Engineer: The target is a GPW/gp25 family protein from an uncultured Rikenella species: MSSKTITQIVRLGRKTLEESIRDNIRTILLTSRGEVPFRPRFGLGAERLLGGGMQSLDIAYEVADQLSRYEKRIKVRQVVTTEPEPGRREVAIHYEILSTTELQTLTISNQ

The starting binder is an antibody Fv: VH: EVQLQQSGPELVKPGASVKISCKASGYDFTNFYLNWMKQSPEKSLEWIGEINADSGSITDNQKFKAKATLTVDKSSSTAYMQLKSLTSEDSAVYYCARNLFRYWGQGTSVTVSS VL: DIVLTQSPASLAVSLGQRATISCRASESSEWENGLLSQWYQQKPGQPPKVLIYAARQVASGVPARFSGSGSGTDFSLNIHPVEEDDIAMYFCQQLIKRPYTFGGGTKLEIK

Modelled complex:
């Protein structure tokens, strides 16, 4: 119990920041435009982000624009798209947390 | 449309200083870092540094720390690079580029001659 | 600093043939921790134009005859078939570790 309490306090100090950033990135990228009232430019949507047919570099720049606009605690270092199976895009966001200078990777896929 | 418009060519004497501008349009200037690069005829591209257009915070390539000073003016959406104590080794084309390097300025030629 | 050794410095190929340009990084980097590399084409009097990002991702509007490959420290740009429009300088770049560095360049000419 005490060991878990200490671990939980440490997690709140660091992992809550990292978890908050990751959750916000997912929200920004997976929310369809028009879904948030009074923010018509917010979001990309899962189909646009993960669907086939859109050029990979265009996705990378759209992700960077959304995150620069709505997640100010990070600097996007690179966005990488892959297609591990036909018709299934994965998007890996490589970013730096500005307050800690830590490098992080978040991968978003259809699941 | 995103554009980065740089100031025109500079012909200067050794020991002088020059200030190159990079005016951004077509996007929210404060949302993106700007990078500066040097390209000399005999050398590949070299990264000089980056500046946060919102805070003005700079990360420099140590090689250029004494040579180049990066600033921004948010009100005019313009980034600046000042090069000081110019020598013939500073003769090059200088570029600004937005983070992720998709958008580049057209380049500014600096020629240092006696 | 990560040194990118690009080879050859000059390459002459016949129209319709394959051109291969190599880039070797002085430090190994796992792709999930990101040796984030880009390939540029630069024609006289113009800024560099991105062709390939993240080692293998072809940029929007780039012809299918351009491709990238590699992992770890070794990366290649392939052009097949080579056309007259491909006469240019080519550079690799790494974005993993500051200072960001470029290869020395490769001049492509038609035989």
């Amino acid at each position: 119990m005490s060991s878990k309490t200490i671990t939980q306090i440490v997690r709140l100090g660091r992992k809550t920041l990292e978890e908050s950033i990751r959750d916000n990135i997912r929200t920004i990228l997976l929310t369809s435009r028009g879904e948030v009232p009074f923010r018509p430019r917010f979001g990309l949507g899962a189909e646009r982000l993960l669907g086939g047919g859109m050029q990979s570099l265009d996705i990378a720049y759209e992700v960077a624009d959304q995150l620069s606009r709505y997640e100010k605690r990070i600097k996007v270092r690179q966005v990488v798209t892959t297609e591990p199976e036909p018709g299934r895009r994965e998007v890996a966001i490589h970013y730096e947390i500005l307050s800690t200078t830590e490098l992080q990777t978040l991968t978003i896929s259809n699941q | 449309e995103v554009q980065l418009q740089q100031s025109g060519p500079e012909l200067v004497k050794p020991g002088a200083s020059v200030k190159i501008s990079c005016k951004a349009s077509g996007y929210d200037f404060t949302n993106f870092y700007l990078n500066w690069m040097k390209q000399s005829p005999e050398k590949s591209l070299e990264w000089i540094g980056e500046i946060n257009a919102d805070s003005g915070s700079i990360t420099d390539n140590q090689k250029f720390k004494a040579k180049a000073t990066l600033t921004v003016d948010k009100s005019s959406s313009t980034a600046y690079m000042q090069l000081k104590s110019l020598t013939s080794e500073d003769s090059a084309v200088y570029y600004c580029a937005r983070n992720l390097f998709r958008y580049w300025g057209q380049g500014t030629s600096v020629t240092v001659s006696s | 600093d990560i040194v990118l050794t690009q080879s050859p410095a000059s390459l002459a190929v016949s129209l319709g043939q394959r051109a291969t340009i190599s880039c070797r990084a002085s430090e190994s980097s796992e792709w999930e921790n990101g040796l984030l590399s880009q390939w540029y084409q630069q024609k006289p009097g113009q800024p560099p134009k991105v062709l390939i990002y993240a080692a293998r991702q072809v940029a929007s509007g780039v012809p299918a005859r351009f491709s990238g490959s590699g992992s770890g420290t070794d990366f290649s740009l392939n052009i097949h078939p080579v056309e007259e429009d491909d006469i240019a300088m080519y550079f690799c770049q790494q974005l993993i570790k500051r200072p960001y560095t470029f290869g020395g360049g490769t001049k492509l000419e038609i035989k």

Where do they meet?

Analyst: The heavy chain faces the target's helix from Tyr61 to Ser68 and reaches Lys72. Both chains meet the strand from Lys75 to Thr81. Antibody residues carry H: or L:, target residues have no prefix, and numbering is sequential along each chain. All structures and binding effects here are predictions, so experiments might disagree.

Engineer: If the binder carries H:Y33H and L:Q57K, does binding get stronger?

Analyst: No, it is predicted to weaken sharply. H:Tyr33 rests against Lys75, and L:Gln57 hydrogen-bonds to Ser56 and Thr81. The variant has no reliable pose, and neither mutation can be singled out.

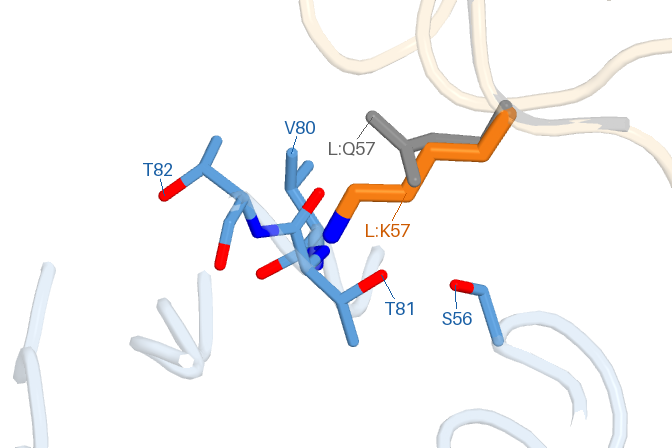
L:Q57K overlaid on the parent pose near Ser56 and Thr81, with the old side chain gray, the new one orange and target residues blue. Each close-up shows one of several predicted models, with close polar atoms joined by dashes; the text follows the consensus of the predictions, so the two can differ.

Engineer: Does a design with H:Y33H, H:N99Y and L:L95F bind more tightly than the parent sequence?

Analyst: No, far less tightly in the prediction. H:Asn99 bonds to the Val76 backbone, and L:Leu95 grazes Arg77 and Gln78. Larger rings might crowd this strand, but the variant cannot be placed with confidence.

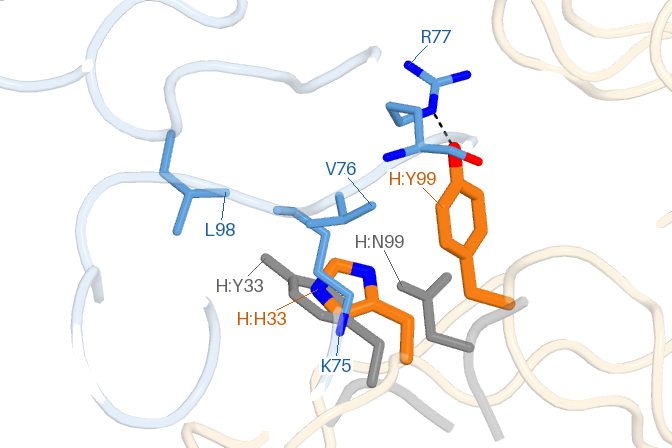
H:N99Y and H:Y33H near Lys75, Val76 and Arg77.

Engineer: Is complex formation favoured or disfavoured by H:Y33I alone?

Analyst: Strongly disfavoured, as modelled. No dependable pose emerges. Branched isoleucine may be a poor substitute for a flat ring lying against Lys75.

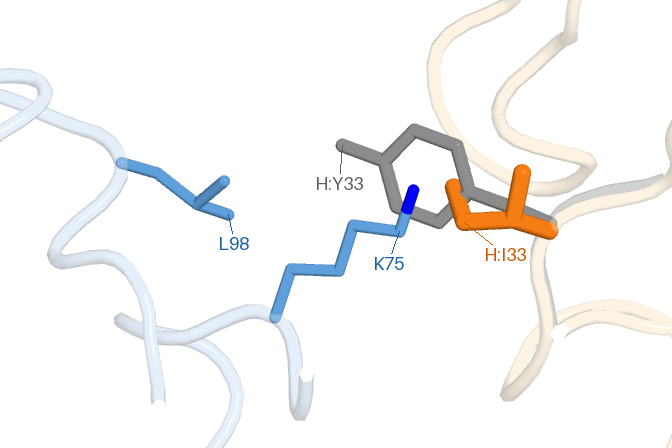
H:Y33I overlaid on the parent pose near Lys75 and Leu98.

Engineer: Do H:Y33H, L:E32D and L:L95T together favour binding or disfavour it?

Analyst: They are predicted to favour it, and all enter the parent sequence. Histidine keeps a ring against Lys75. L:Asp32 brushes His94, where glutamate had no stable contact, and L:Thr95 gains a bond from its backbone to Arg77. Elsewhere, L:Trp31 gains hydrogen bonds to Thr105 and the Gln104 backbone, and L:Tyr100 to Lys75, while H:Arg102 loses its backbone bond to Tyr61. The credit belongs to the combination.

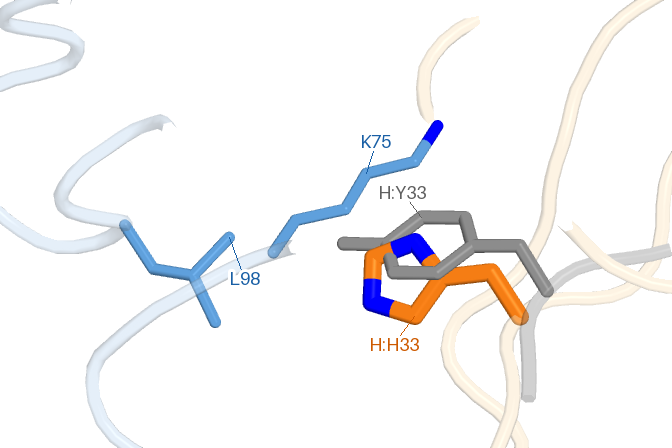
H:Y33H beside Lys75 and Leu98.

Engineer: Would L:L36N strengthen binding?

Analyst: No, predicted binding weakens greatly. Leucine lies against Arg77 and Gln78, and the asparagine variant finds no convincing pose. A small polar amide probably covers their carbon chains poorly.

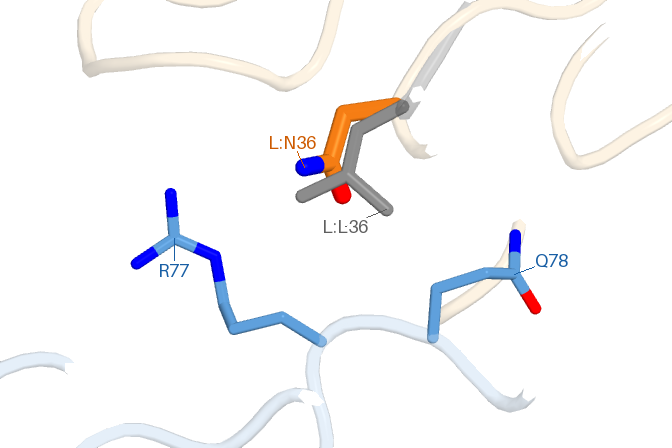
L:L36N overlaid on the parent pose near Arg77 and Gln78.

Engineer: Does the H:R102L, L:Y53G and L:S60Y design bind more tightly?

Analyst: No, less tightly, as computed. H:Leu102 still meets Tyr61, and L:Tyr60 settles against Asp58, which serine only grazed. But glycine gives up L:Tyr53's bonds to the Ser56 and Leu57 backbones and its packing around Leu57, Ala60 and Gln78. That loss may contribute, alongside lost heavy-chain contacts with Asp65 and Arg69.

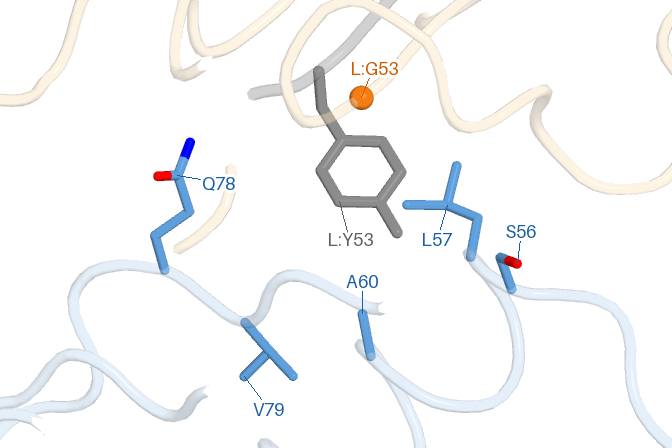
L:Y53G near Ser56, Leu57, Ala60 and Gln78.

Engineer: Is complex formation favoured by H:F32W?

Analyst: It is predicted to be, and the mutation is kept. Both rings lie against Ala64, Asp65 and Ser68. The broader indole plausibly covers this helix face better, even though H:Asn31 loses its backbone bond to Ser68.

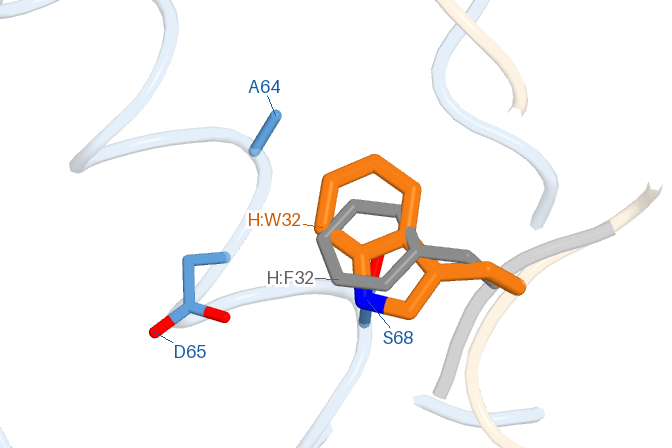
H:F32W beside Ala64, Asp65 and Ser68.

Engineer: Do H:N31D, L:I96L and L:Y100L help binding or hinder it?

Analyst: They hinder it in the prediction. H:Asp31 trades a hydrogen bond to Lys72 for salt bridges with Arg69 and Lys72, and L:Leu96 preserves the backbone bond to Arg77. However, L:Tyr100's bonds to Lys75 and Arg77 disappear, which may outweigh the new charge pairing.

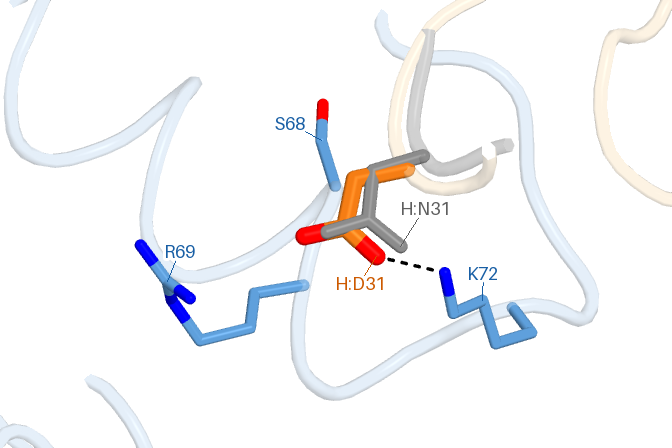
H:N31D near Ser68, Arg69 and Lys72.

Engineer: With L:S60L and L:Y100S, does binding get stronger?

Analyst: No, it is expected to weaken. Leucine cannot maintain L:Ser60's hydrogen bond to Asp58, and L:Ser100 loses hold of Lys75 and Arg77. Serine has a hydroxyl, but presumably lacks tyrosine's reach.

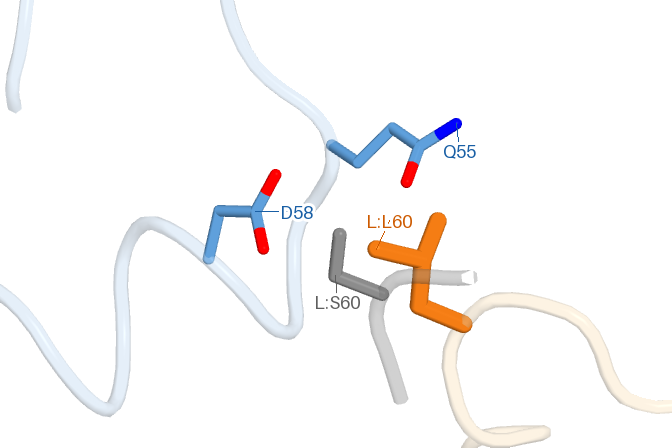
L:S60L near Gln55 and Asp58.

Engineer: Does the L:V58A variant bind more tightly than the parent sequence?

Analyst: No, about as tightly by prediction, so valine stays. Either residue only skims Leu57, leaving little to gain or lose.

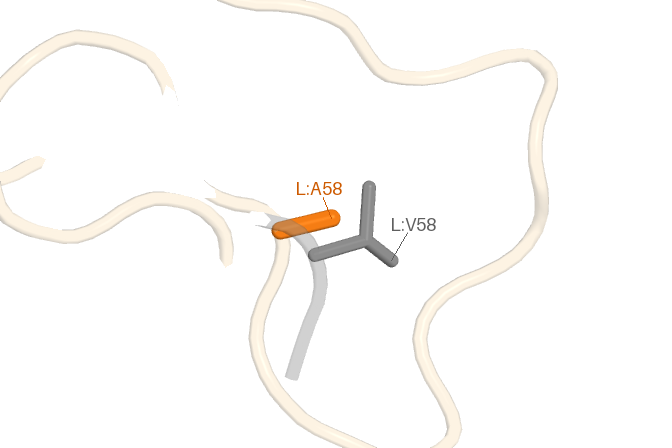
L:V58A, with no target residue close enough to draw.

Engineer: Is complex formation favoured or disfavoured by L:Y100L alone?

Analyst: Disfavoured, as modelled. Leucine has no polar group to bond with Lys75 or Arg77. Isolating this mutation supports the idea that losing tyrosine hurts both earlier combinations that replace it.

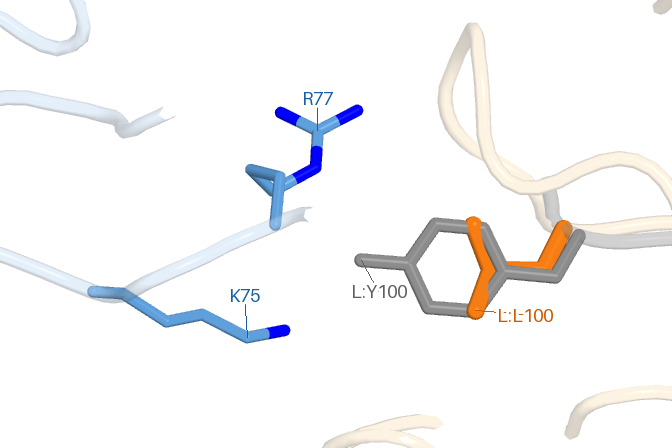
L:Y100L near Lys75 and Arg77.

Engineer: Do H:N99D and L:W31F favour binding or disfavour it?

Analyst: Neither, the prediction suggests, and they are not kept. H:Asp99 exchanges the Val76 backbone bond for a salt bridge with Lys75, which loses its bond to L:Tyr100. L:Phe31 retains His94 but lets go of Arg77 and Leu103. Gains and losses may cancel.

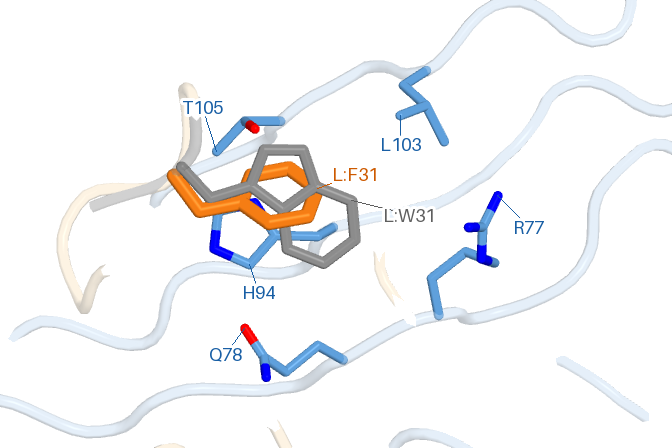
L:W31F near Arg77, His94 and Leu103.

Engineer: If the binder carries H:N99H and L:Y100I, is binding stronger?

Analyst: No, it is predicted to be much weaker. Histidine keeps the Val76 backbone bond and adds packing against Lys75 and Val76, while isoleucine forfeits tyrosine's hydrogen bonds. That loss probably contributes, but the contacts do not explain the size of the drop.

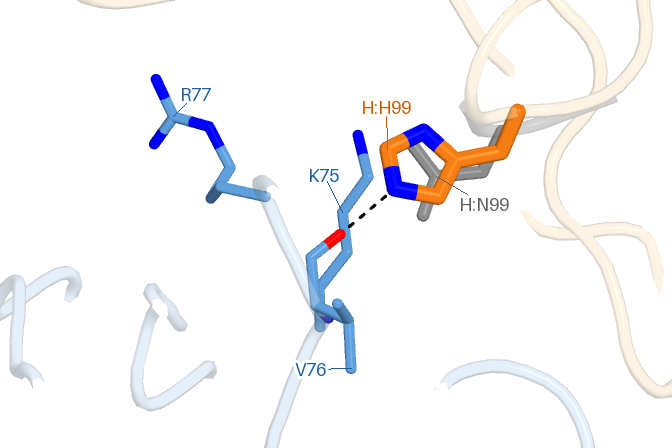
H:N99H beside Lys75, Val76 and Arg77.

Engineer: Does a design with H:N99V and H:L100M bind more tightly?

Analyst: No, far less tightly, as computed. Methionine meets Tyr61 as leucine does, but valine's side chain cannot bond to the Val76 backbone. Packing against Ala60, Ser68 and Arg77 also slips elsewhere. The missing polar anchor is a plausible cause.

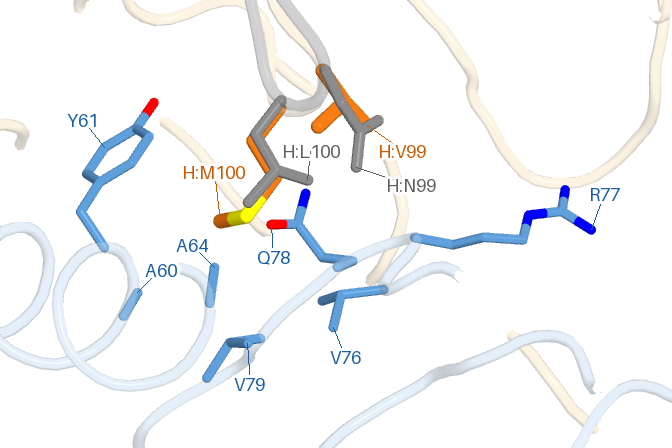
H:L100M and H:N99V near Tyr61, Val76 and Arg77.

Engineer: Is complex formation favoured by H:N31D with L:L36F?

Analyst: Yes, in the prediction, and both join the parent sequence. Aspartate again replaces the Lys72 hydrogen bond with salt bridges to Arg69 and Lys72. L:Leu36 has no stable contact by this stage, whereas phenylalanine reaches Gln78 and His94. L:Asp32 also gains a bond to Thr105, and the L:Leu35 backbone to Gln78, though L:Trp31 leaves Arg77 and His94. Either mutation, or both, could supply the gain.

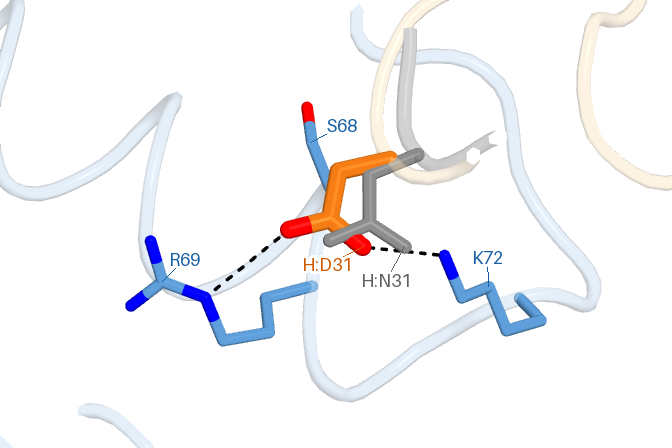
H:N31D beside Ser68, Arg69 and Lys72.

Engineer: Do H:R98M and L:F36Q favour binding or disfavour it?

Analyst: They heavily disfavour predicted binding. No trustworthy pose remains. Glutamine removes the ring against Gln78 and His94, echoing the earlier amide here. H:Arg98 hardly contacts Tyr61 but might support its own loop, so the cause is uncertain.

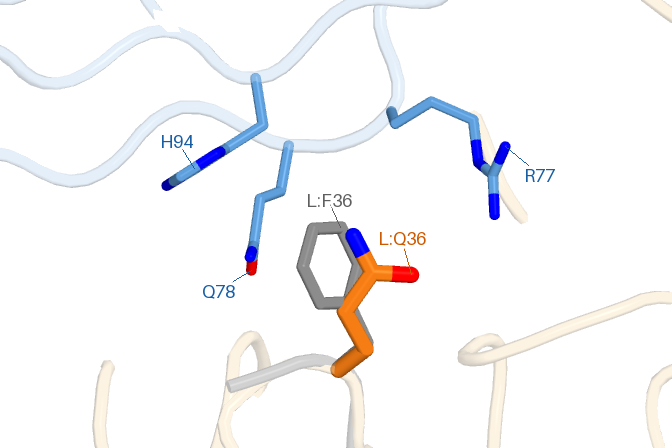
L:F36Q overlaid on the parent pose near Arg77, Gln78 and His94.

Engineer: Would L:W31F alone strengthen binding?

Analyst: No, modelled binding stays about the same, and tryptophan remains. Both rings rest on Leu103 and Gln104, so the smaller aromatic seems sufficient.

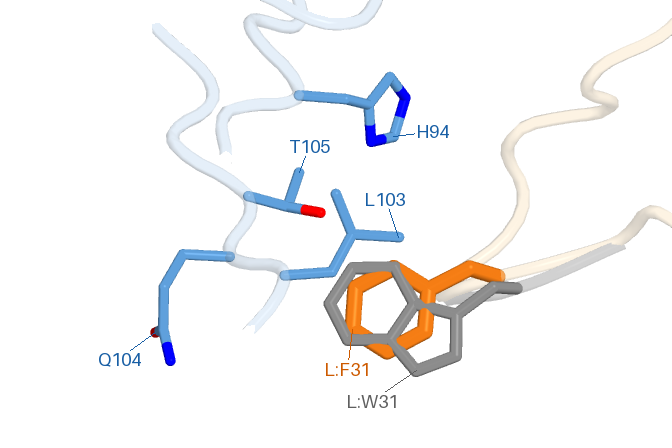
L:W31F near Leu103, Gln104 and Thr105.

Engineer: Does the H:N99W and H:L100M design bind more tightly than the parent sequence?

Analyst: No, about as tightly by prediction, so neither is adopted. Tryptophan preserves the Lys75 contact and Val76 backbone bond and adds packing on Arg77. Methionine meets Ala60 in place of leucine's Val76 and Arg77. This points toward valine as the problem in the earlier H:L100M pairing, although the parent sequences differ.

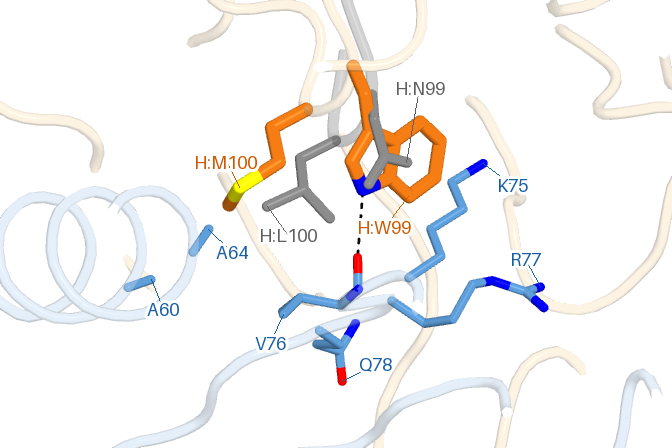
H:L100M and H:N99W near Ala60, Lys75, Val76 and Arg77.

Engineer: Which design is best overall?

Analyst: The one carrying H:N31D, H:F32W, H:Y33H, L:E32D, L:L36F and L:L95T, predicted to bind far better than the start: VH: EVQLQQSGPELVKPGASVKISCKASGYDFTDWHLNWMKQSPEKSLEWIGEINADSGSITDNQKFKAKATLTVDKSSSTAYMQLKSLTSEDSAVYYCARNLFRYWGQGTSVTVSS VL: DIVLTQSPASLAVSLGQRATISCRASESSEWDNGLFSQWYQQKPGQPPKVLIYAARQVASGVPARFSGSGSGTDFSLNIHPVEEDDIAMYFCQQTIKRPYTFGGGTKLEIK

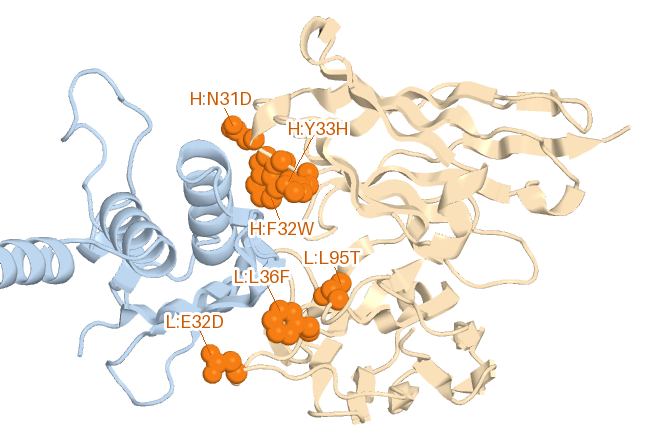
The final complex, with the target pale blue, the binder pale orange and side chains that differ from the start as orange spheres.

Engineer: What does this target want from a binder?

Analyst: The predictions favour acidic side chains facing its basic patches: H:Asp28 by Arg41 and Arg69, H:Asp31 by Arg69 and Lys72, and H:Glu50 by Lys75. They also favour rings, with H:Trp32 on the helix, H:His33 against Lys75, L:Phe36 over Gln78 and His94, and either tryptophan or phenylalanine at L:31.

Along the strand, they favour hydrogen bonds from the backbones of L:Leu35, L:Thr95 and L:Ile96, the long reach of L:Tyr100, and a side chain at H:99 able to bond with Val76 or pair with Lys75. Single mutations argue against isoleucine at H:33, asparagine at L:36 and leucine at L:100. Combinations suggest, less firmly, avoiding valine at H:99, glycine at L:53, glutamine at L:36 and other replacements that strip L:Tyr100 of its hydrogen bonds.